# An antibody Fv against a Bacillaceae DUF5659 protein

The target was a DUF5659 domain-containing protein from Bacillaceae. Its site combined a helical face bearing tyrosines and charged side chains with neighboring strands and loops.

Target sequence: MSEYQQFLEERDLVDYYIQKGFQIKTITENLSGAYVLFEKKDSNDEKETETETIHILTPAARKYFSVRLIQQQNRQS

Starting design: VH: EVQLVQSGAEVKKPGSSVKVSCKASGYTSSEIAMHWVRQAPGQGLEWIGEINLLLLKTKYNQKFKDRATLTVDKSTSTAYMELSSLRSEDTAVYYCARDILVSPDGIEIVWGQGTLVTVSS VL: DIQMTQSPSSVSASVGDRVTITCKASQSVSNNLAWYQQKPGKSPKLLIYKANNLQSGVPSRFSDSGSGTDFTLTISSLQPEDFATYFCQQYYSTPYTFGGGTKVEIK

Co-folded model of the target and the binder:
Amino acid sequence: MSEYQQFLEERDLVDYYIQKGFQIKTITENLSGAYVLFEKKDSNDEKETETETIHILTPAARKYFSVRLIQQQNRQS
Amino acid sequence: EVQLVQSGAEVKKPGSSVKVSCKASGYTSSEIAMHWVRQAPGQGLEWIGEINLLLLKTKYNQKFKDRATLTVDKSTSTAYMELSSLRSEDTAVYYCARDILVSPDGIEIVWGQGTLVTVSS
Amino acid sequence: DIQMTQSPSSVSASVGDRVTITCKASQSVSNNLAWYQQKPGKSPKLLIYKANNLQSGVPSRFSDSGSGTDFTLTISSLQPEDFATYFCQQYYSTPYTFGGGTKVEIK
Repeated sequence: MSEYQQFLEERDLVDYYIQKGFQIKTITENLSGAYVLFEKKDSNDEKETETETIHILTPAARKYFSVRLIQQQNRQS
Repeated sequence: EVQLVQSGAEVKKPGSSVKVSCKASGYTSSEIAMHWVRQAPGQGLEWIGEINLLLLKTKYNQKFKDRATLTVDKSTSTAYMELSSLRSEDTAVYYCARDILVSPDGIEIVWGQGTLVTVSS
Repeated sequence: DIQMTQSPSSVSASVGDRVTITCKASQSVSNNLAWYQQKPGKSPKLLIYKANNLQSGVPSRFSDSGSGTDFTLTISSLQPEDFATYFCQQYYSTPYTFGGGTKVEIK
């Protein structure tokens, strides 16, 4: 799988979870990329919170989710 | 244009298993998840579960967790739903449905034609 | 599980009538709500996604209003081809759940 194809898949995962109502909660960086924790915001009820974690490897996808994070922050302000 | 073609109707005895296939054809770069939904005769729709085609992660409706298994064969673009320990109340039309990203903020859903599974003694 | 309560269960209406179908979620589903049309012997057809986004190719007589827990599908002028059962679906929280359906019959 090409780096471009991997970027497209990573981009699509970010878009998919945002469209399903998830928000980016935390980002953990390490030597192999970025781990992005998605969480569905639910009236402060942590016991009912759905989470998903994806592993972003490509530099292009890391740039992409930063754009989506900024968009998320702007919507919350 | 994505099309989902499902395997043919099946007649099963109680206690057996069924495996329904769903083959994707056509094109798209933005297919993320395949869902399975069933509809008993004259009744509403019931979500069985989903498989994320990129992460190969599954989620199940708790009602089916111990009996349903969702898999995918990427080499043939075919998803499968297996339901074990069949009972007469499992008689239904089983549908596959696929989420397709059409834009950063848009999803479309494509449905297969359905597979009738009849469970009778 | 989020329960989707749909009403009415059926409606008889004439061509040209305004038909309104309501869907109530037991808790907020934000805007992650879809409406489907299903004709006998056919798979469901997506009409509206994200609560108020009309799917491509769907006539503009179909519309949705609402958010959170209360949603309404409206057919502004019923046509003969609109005979069908209509379902709402939440896709906010797994398991994704459907309303019980509303059968629209022409009288």

All structures and outcomes here were computed, not measured. Numbering is sequential along each chain, and binder residues are marked VH or VL.

At the start, the VH loops covered the target helix from E9 to K20, while VL reached target Q19, K20, K40 and K41.

## VH S103→L / VL N32→S

This variant was predicted to bind more weakly than the start. VH S103 had hydrogen-bonded to target Q19 through its backbone, and VL N32 to the backbone of target K20. The new complex could not be modelled reliably, leaving the cause open.

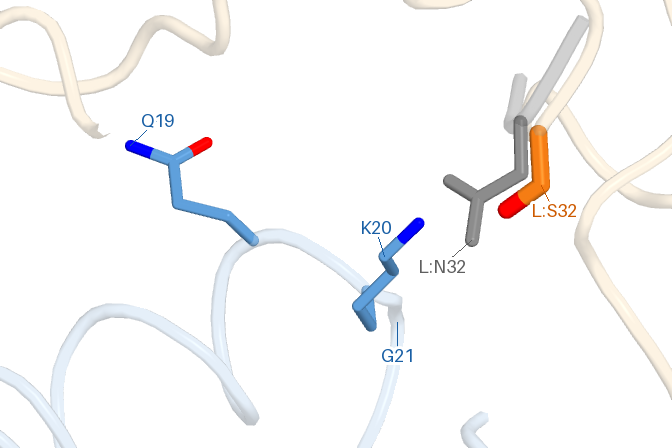
VL N32→S near target Q19, K20 and G21, with the old side chain gray, the new one orange and target residues blue. Dashes in these pictures mark polar contacts in a single prediction; the text counts only contacts that most of the models share.

## VH S30→G / VH N52→V

Predicted affinity was essentially unchanged, and the starting design stayed. Glycine and valine gave up hydrogen bonds to target D12 and Y17, respectively. New contacts may have compensated: VH I32 packed against target L13, and VH E50 hydrogen-bonded to target Y16.

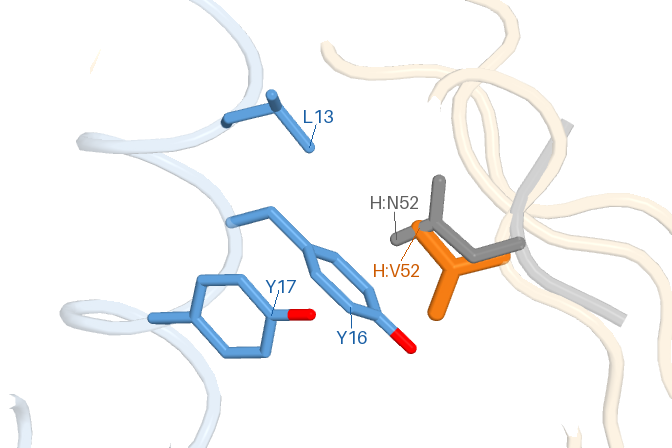
VH N52→V beside target L13, Y16 and Y17.

## VH I32→R / VL T94→H

The pair ranked far lower than the start. VH I32, in CDR-H1, had rested against target D12 and Y16, while VL T94 only grazed target E50. Arginine may be a poor substitute for that nonpolar packing, but no dependable structure emerged to show it.

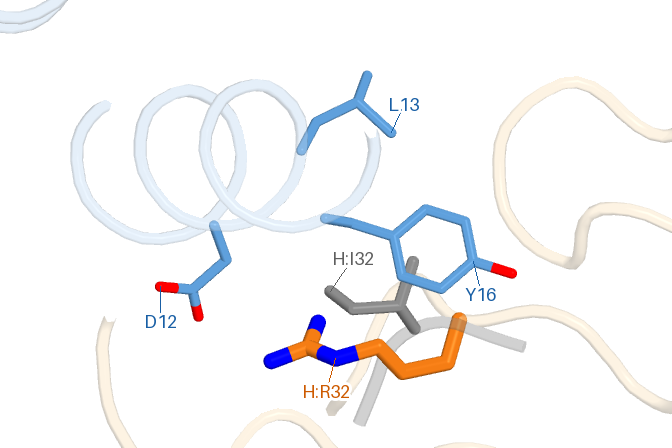
VH I32→R with target D12, L13 and Y16.

## VH I109→V / VL N32→D

Predicted affinity increased greatly, and both replacements were carried forward. In CDR-L1, VL D32 traded the asparagine's hydrogen bond to the target K20 backbone for a salt bridge with target K40. Aspartate adds negative charge at almost the same size, which suits a neighboring lysine.

VH I107 gained packing against target K20 and VL T94 against target E50, while VH L101 shifted from target Y16 to D15. VH position 109 made no lasting target contact either way, so the salt bridge is the likelier explanation, although it was not tested alone.

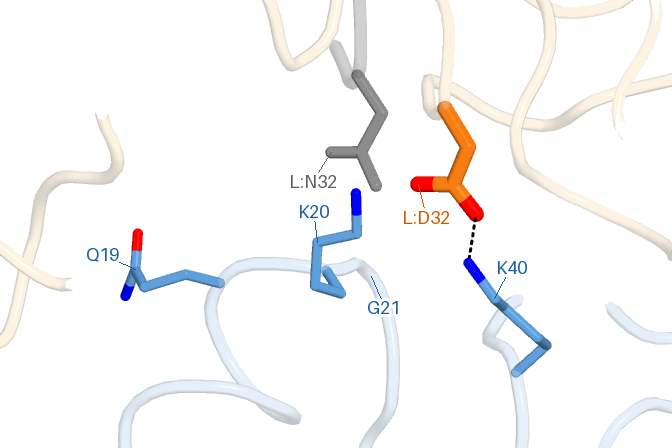
VL N32→D among target Q19, K20, G21 and K40.

## VH I32→W / VL S30→I

This variant was expected to be a much weaker binder than the best design so far. Isoleucine removed the hydroxyl from VL S30, which had hydrogen-bonded to target D42, and tryptophan may have crowded target D12 and Y16. The model was too uncertain to confirm either cause.

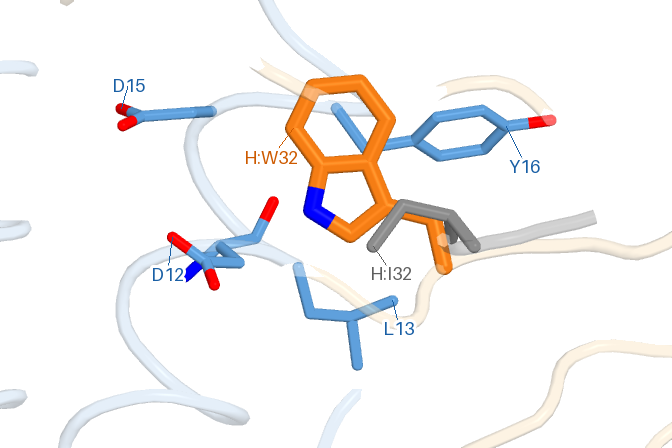
VH I32→W near target D12, L13, D15 and Y16.

## VH S29→Y / VH I32→T

Here predicted affinity decreased sharply. VH T32 still packed against target Y16 but no longer against D12, and VH Y29 merely brushed target L8 and D12. Packing against target K20 and E50 was also reduced. The smaller, more polar threonine probably covered the helix less well.

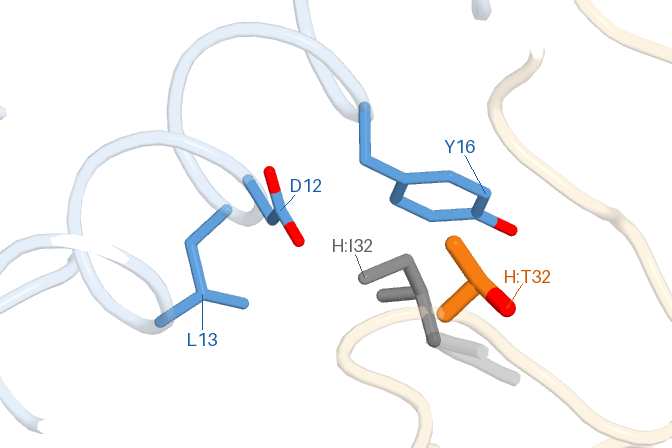
VH I32→T beside target D12, L13 and Y16.

## VH L55→Y / VH D105→K

These replacements ranked far lower. VH Y55 kept the contact with target L13 and reached target I54 and the H55 backbone. However, VH K105 put a positive charge near target R68, and contacts with target E9, D12 and Q19 were lost elsewhere. Repulsion and a disturbed fit may have outweighed the tyrosine's additions.

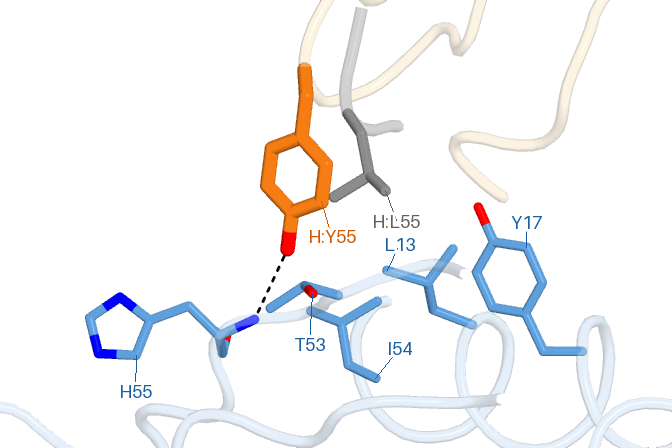
VH L55→Y with target L13, Y17, T53, I54 and H55.

## VH L101→Y / VL S30→W

With these two aromatics, the design was predicted to bind more weakly. VH Y101 retained packing against target D12 and D15 and added a hydrogen bond to the latter. VL W30 lay against target K41 and D42, bonding to the D42 backbone in place of serine's bond to that residue. These contacts do not explain the decline.

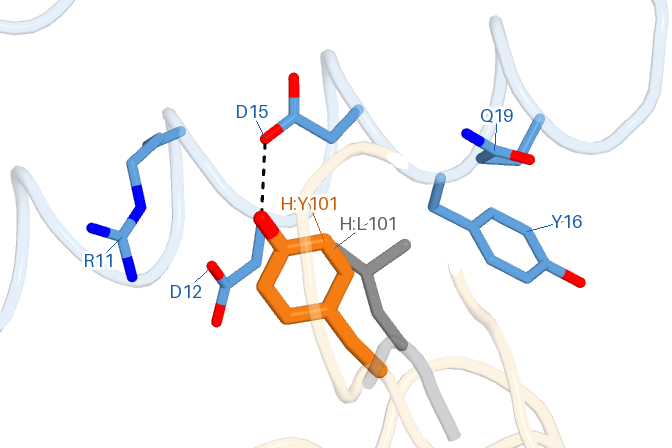
VH L101→Y near target R11, D12, D15, Y16 and Q19.

## VH K59→N / VL Y92→Q

A large decrease in predicted affinity followed. VH K59 had formed salt bridges with target E50 and E52, which neutral asparagine cannot make. VL Y92 had packed against target K40 and bonded to the K41 backbone. Either loss could matter, but the variant could not be placed on the target with confidence.

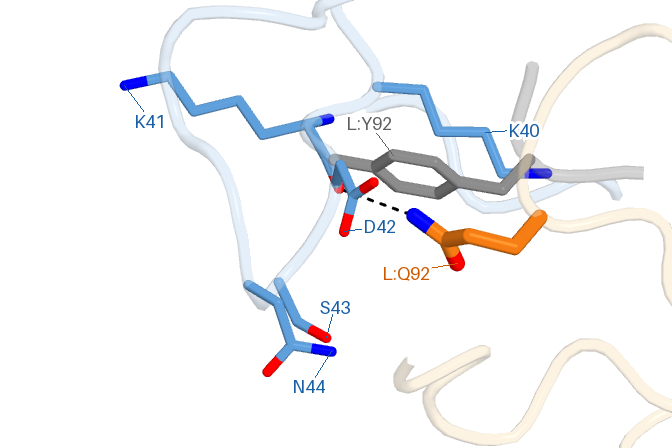
VL Y92→Q alongside target K40 through N44.

## VH D105→N / VL D32→N

Neutralizing both aspartates gave a design expected to be a far weaker binder. VH N105 gained hydrogen bonds to target Q19 and R68, but VL N32 lost the target K40 salt bridge and returned to the K20 backbone. Since VH V109 was still present, this supports the inference that VL D32 drove the earlier gain.

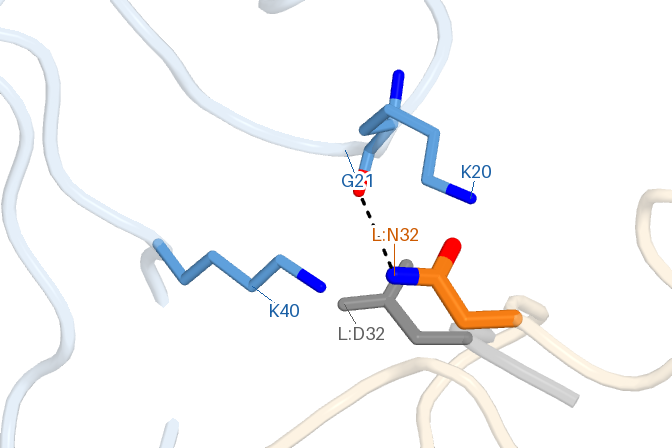
VL D32→N near target K20, G21 and K40.

## VL D32→K / VL S93→G

This variant ranked much lower. VL K32 could not pair with the like-charged target K40 and settled against target Q19 and K20 instead. The hydrogen bond from VL S30 to target D42 also disappeared. VL position 93 remained peripheral, making the charge reversal the likelier cause.

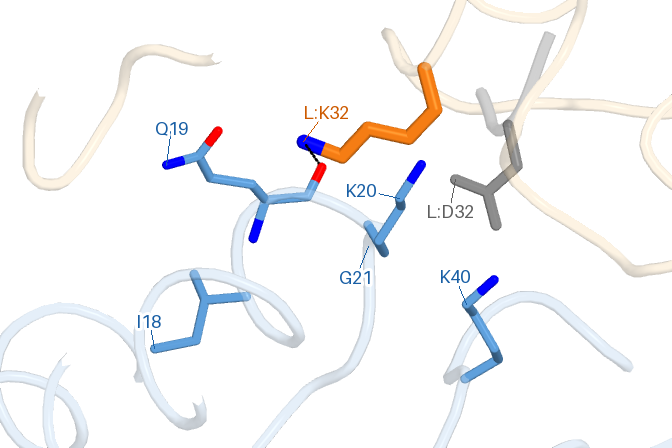
VL D32→K with target I18 through G21 and K40.

## VH L55→Y / VH L101→F

Predicted affinity decreased steeply. VH L55 had packed against target L13, and VH L101 against target D12 and D15. No trustworthy arrangement was found for the variant, but the result fits the earlier tyrosine variants in suggesting that leucine suits these positions better than a rigid ring.

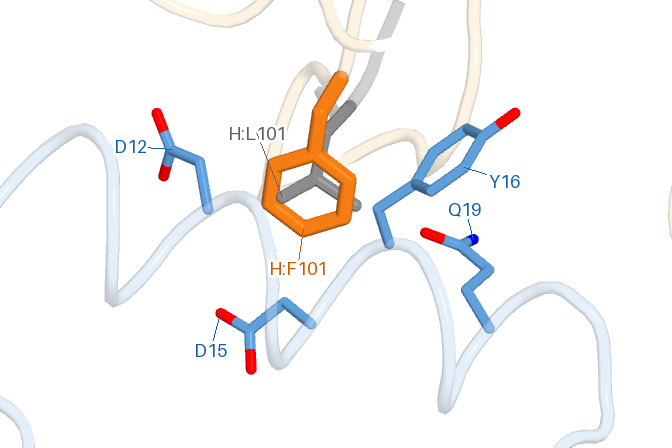
VH L101→F beside target D12, D15, Y16 and Q19.

## VH I32→F / VH D105→L

The combination was predicted to bind more weakly. VH F32 kept contact with target D12 and Y16 and reached L13, while VH L54 lost its own packing there. The ring may have displaced a useful neighbor. VH L105 only skimmed target Q19 and lacked aspartate's marginal contact with target R68.

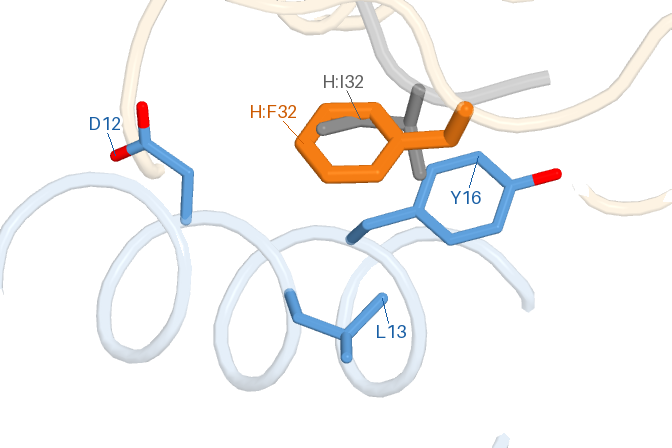
VH I32→F among target D12, L13 and Y16.

## VH S30→L / VH I107→Y

This pair ranked far below the best design so far. VH S30 had hydrogen-bonded to target D12, and VH I107 had nestled against target Y16, Q19 and K20. Because the serine's bond had been dispensable in the glycine variant, added bulk is a plausible cause, though the new contacts could not be resolved.

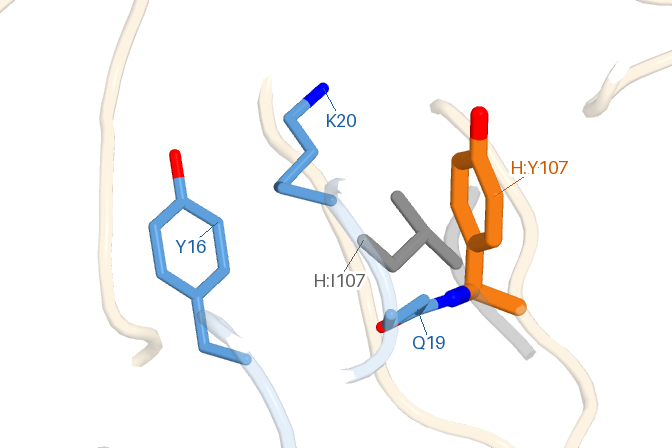
VH I107→Y near target Y16, Q19 and K20.

## VH M34→T / VH G106→R

This variant was predicted to bind more tightly, and both replacements were kept. VH position 34 had no persistent target contact before or after, and VH R106, like the glycine, only grazed target Q19.

Elsewhere, VH L55 gained packing against target Y17 and I54, while VH I32 lost its packing against target D12 and VH P104 its backbone bond to target Q19. The loops may have shifted, but the replaced residues' own contacts do not explain the improvement.

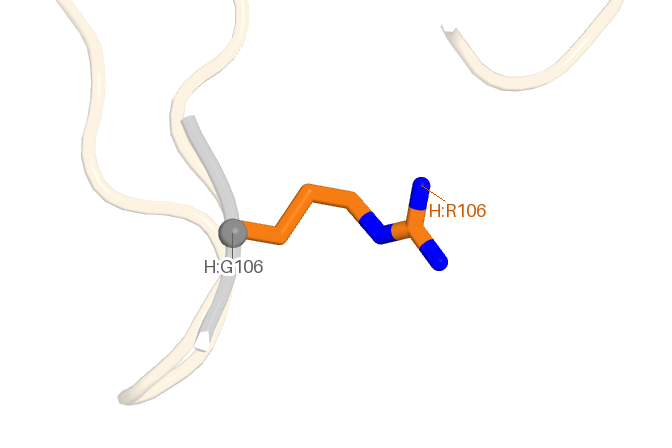
VH G106→R, with no target residue close enough to be drawn.

## VH A33→R / VL Y92→Q

Relative to the new best design so far, predicted affinity decreased greatly. Where alanine had hardly reached target Y16, VH R33 packed and hydrogen-bonded there and formed a salt bridge with target E50. However, VL Q92 lost the tyrosine's packing against target K40 and its bonds to the K41 and D42 backbone, and VH E50 came close to the like-charged target E50. Both glutamine variants fared badly, suggesting that the tyrosine matters.

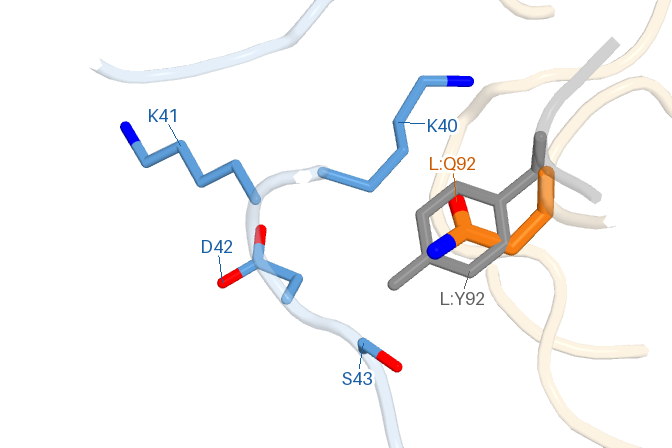
VL Y92→Q beside target K40, K41, D42 and S43.

## VH S30→H / VH N52→L

The resulting design was expected to be a much weaker binder. VH H30 preserved the hydrogen bond to target D12. VH L52 exchanged a hydrogen bond to target Y17 for packing against Y16, and VH L55 lost its packing against target Y17 and I54. Valine had been tolerated at VH position 52 in an earlier background, so leucine's larger size may have mattered more than the missing bond.

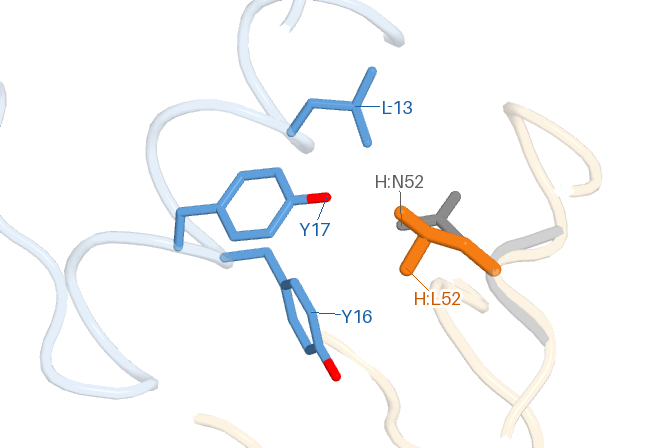
VH N52→L with target L13, Y16 and Y17.

## The final design and what this target wants

The overall best design carried VH M34→T / VH G106→R / VH I109→V / VL N32→D. It was predicted to bind far more tightly than the start, with a confidently modelled interface.

Final design: VH: EVQLVQSGAEVKKPGSSVKVSCKASGYTSSEIATHWVRQAPGQGLEWIGEINLLLLKTKYNQKFKDRATLTVDKSTSTAYMELSSLRSEDTAVYYCARDILVSPDRIEVVWGQGTLVTVSS VL: DIQMTQSPSSVSASVGDRVTITCKASQSVSNDLAWYQQKPGKSPKLLIYKANNLQSGVPSRFSDSGSGTDFTLTISSLQPEDFATYFCQQYYSTPYTFGGGTKVEIK

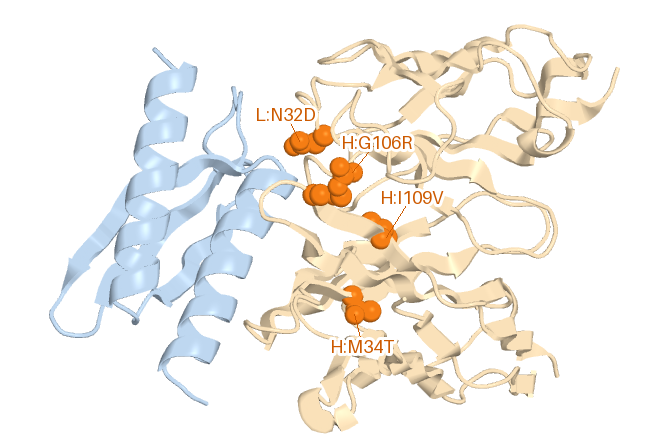
The final complex, with the target pale blue, the binder pale orange and side chains that differ from the start as orange spheres.

The predictions favored complementary charges: aspartate at VL 32 for target K40 and lysine at VH 59 for target E50 and E52. VH D99 also paired with target K20, though it was never varied. Along the helix, they favored medium-sized aliphatic side chains, with VH I32, L55, L101 and I107 covering the stretch from target D12 to K20. Tyrosine at VL 92 suited target K40 through D42, while the small polar VL S30 and VH N52 supplied hydrogen bonds to target D42 and Y17.

They disfavored aromatic rings at those aliphatic positions, arginine or threonine at VH 32, and positive charge facing target K40 or R68. Because replacements always came in pairs, each preference remains an inference. Extra contacts often accompanied lower predicted affinity, so preserving the existing fit appeared more valuable than adding bulk.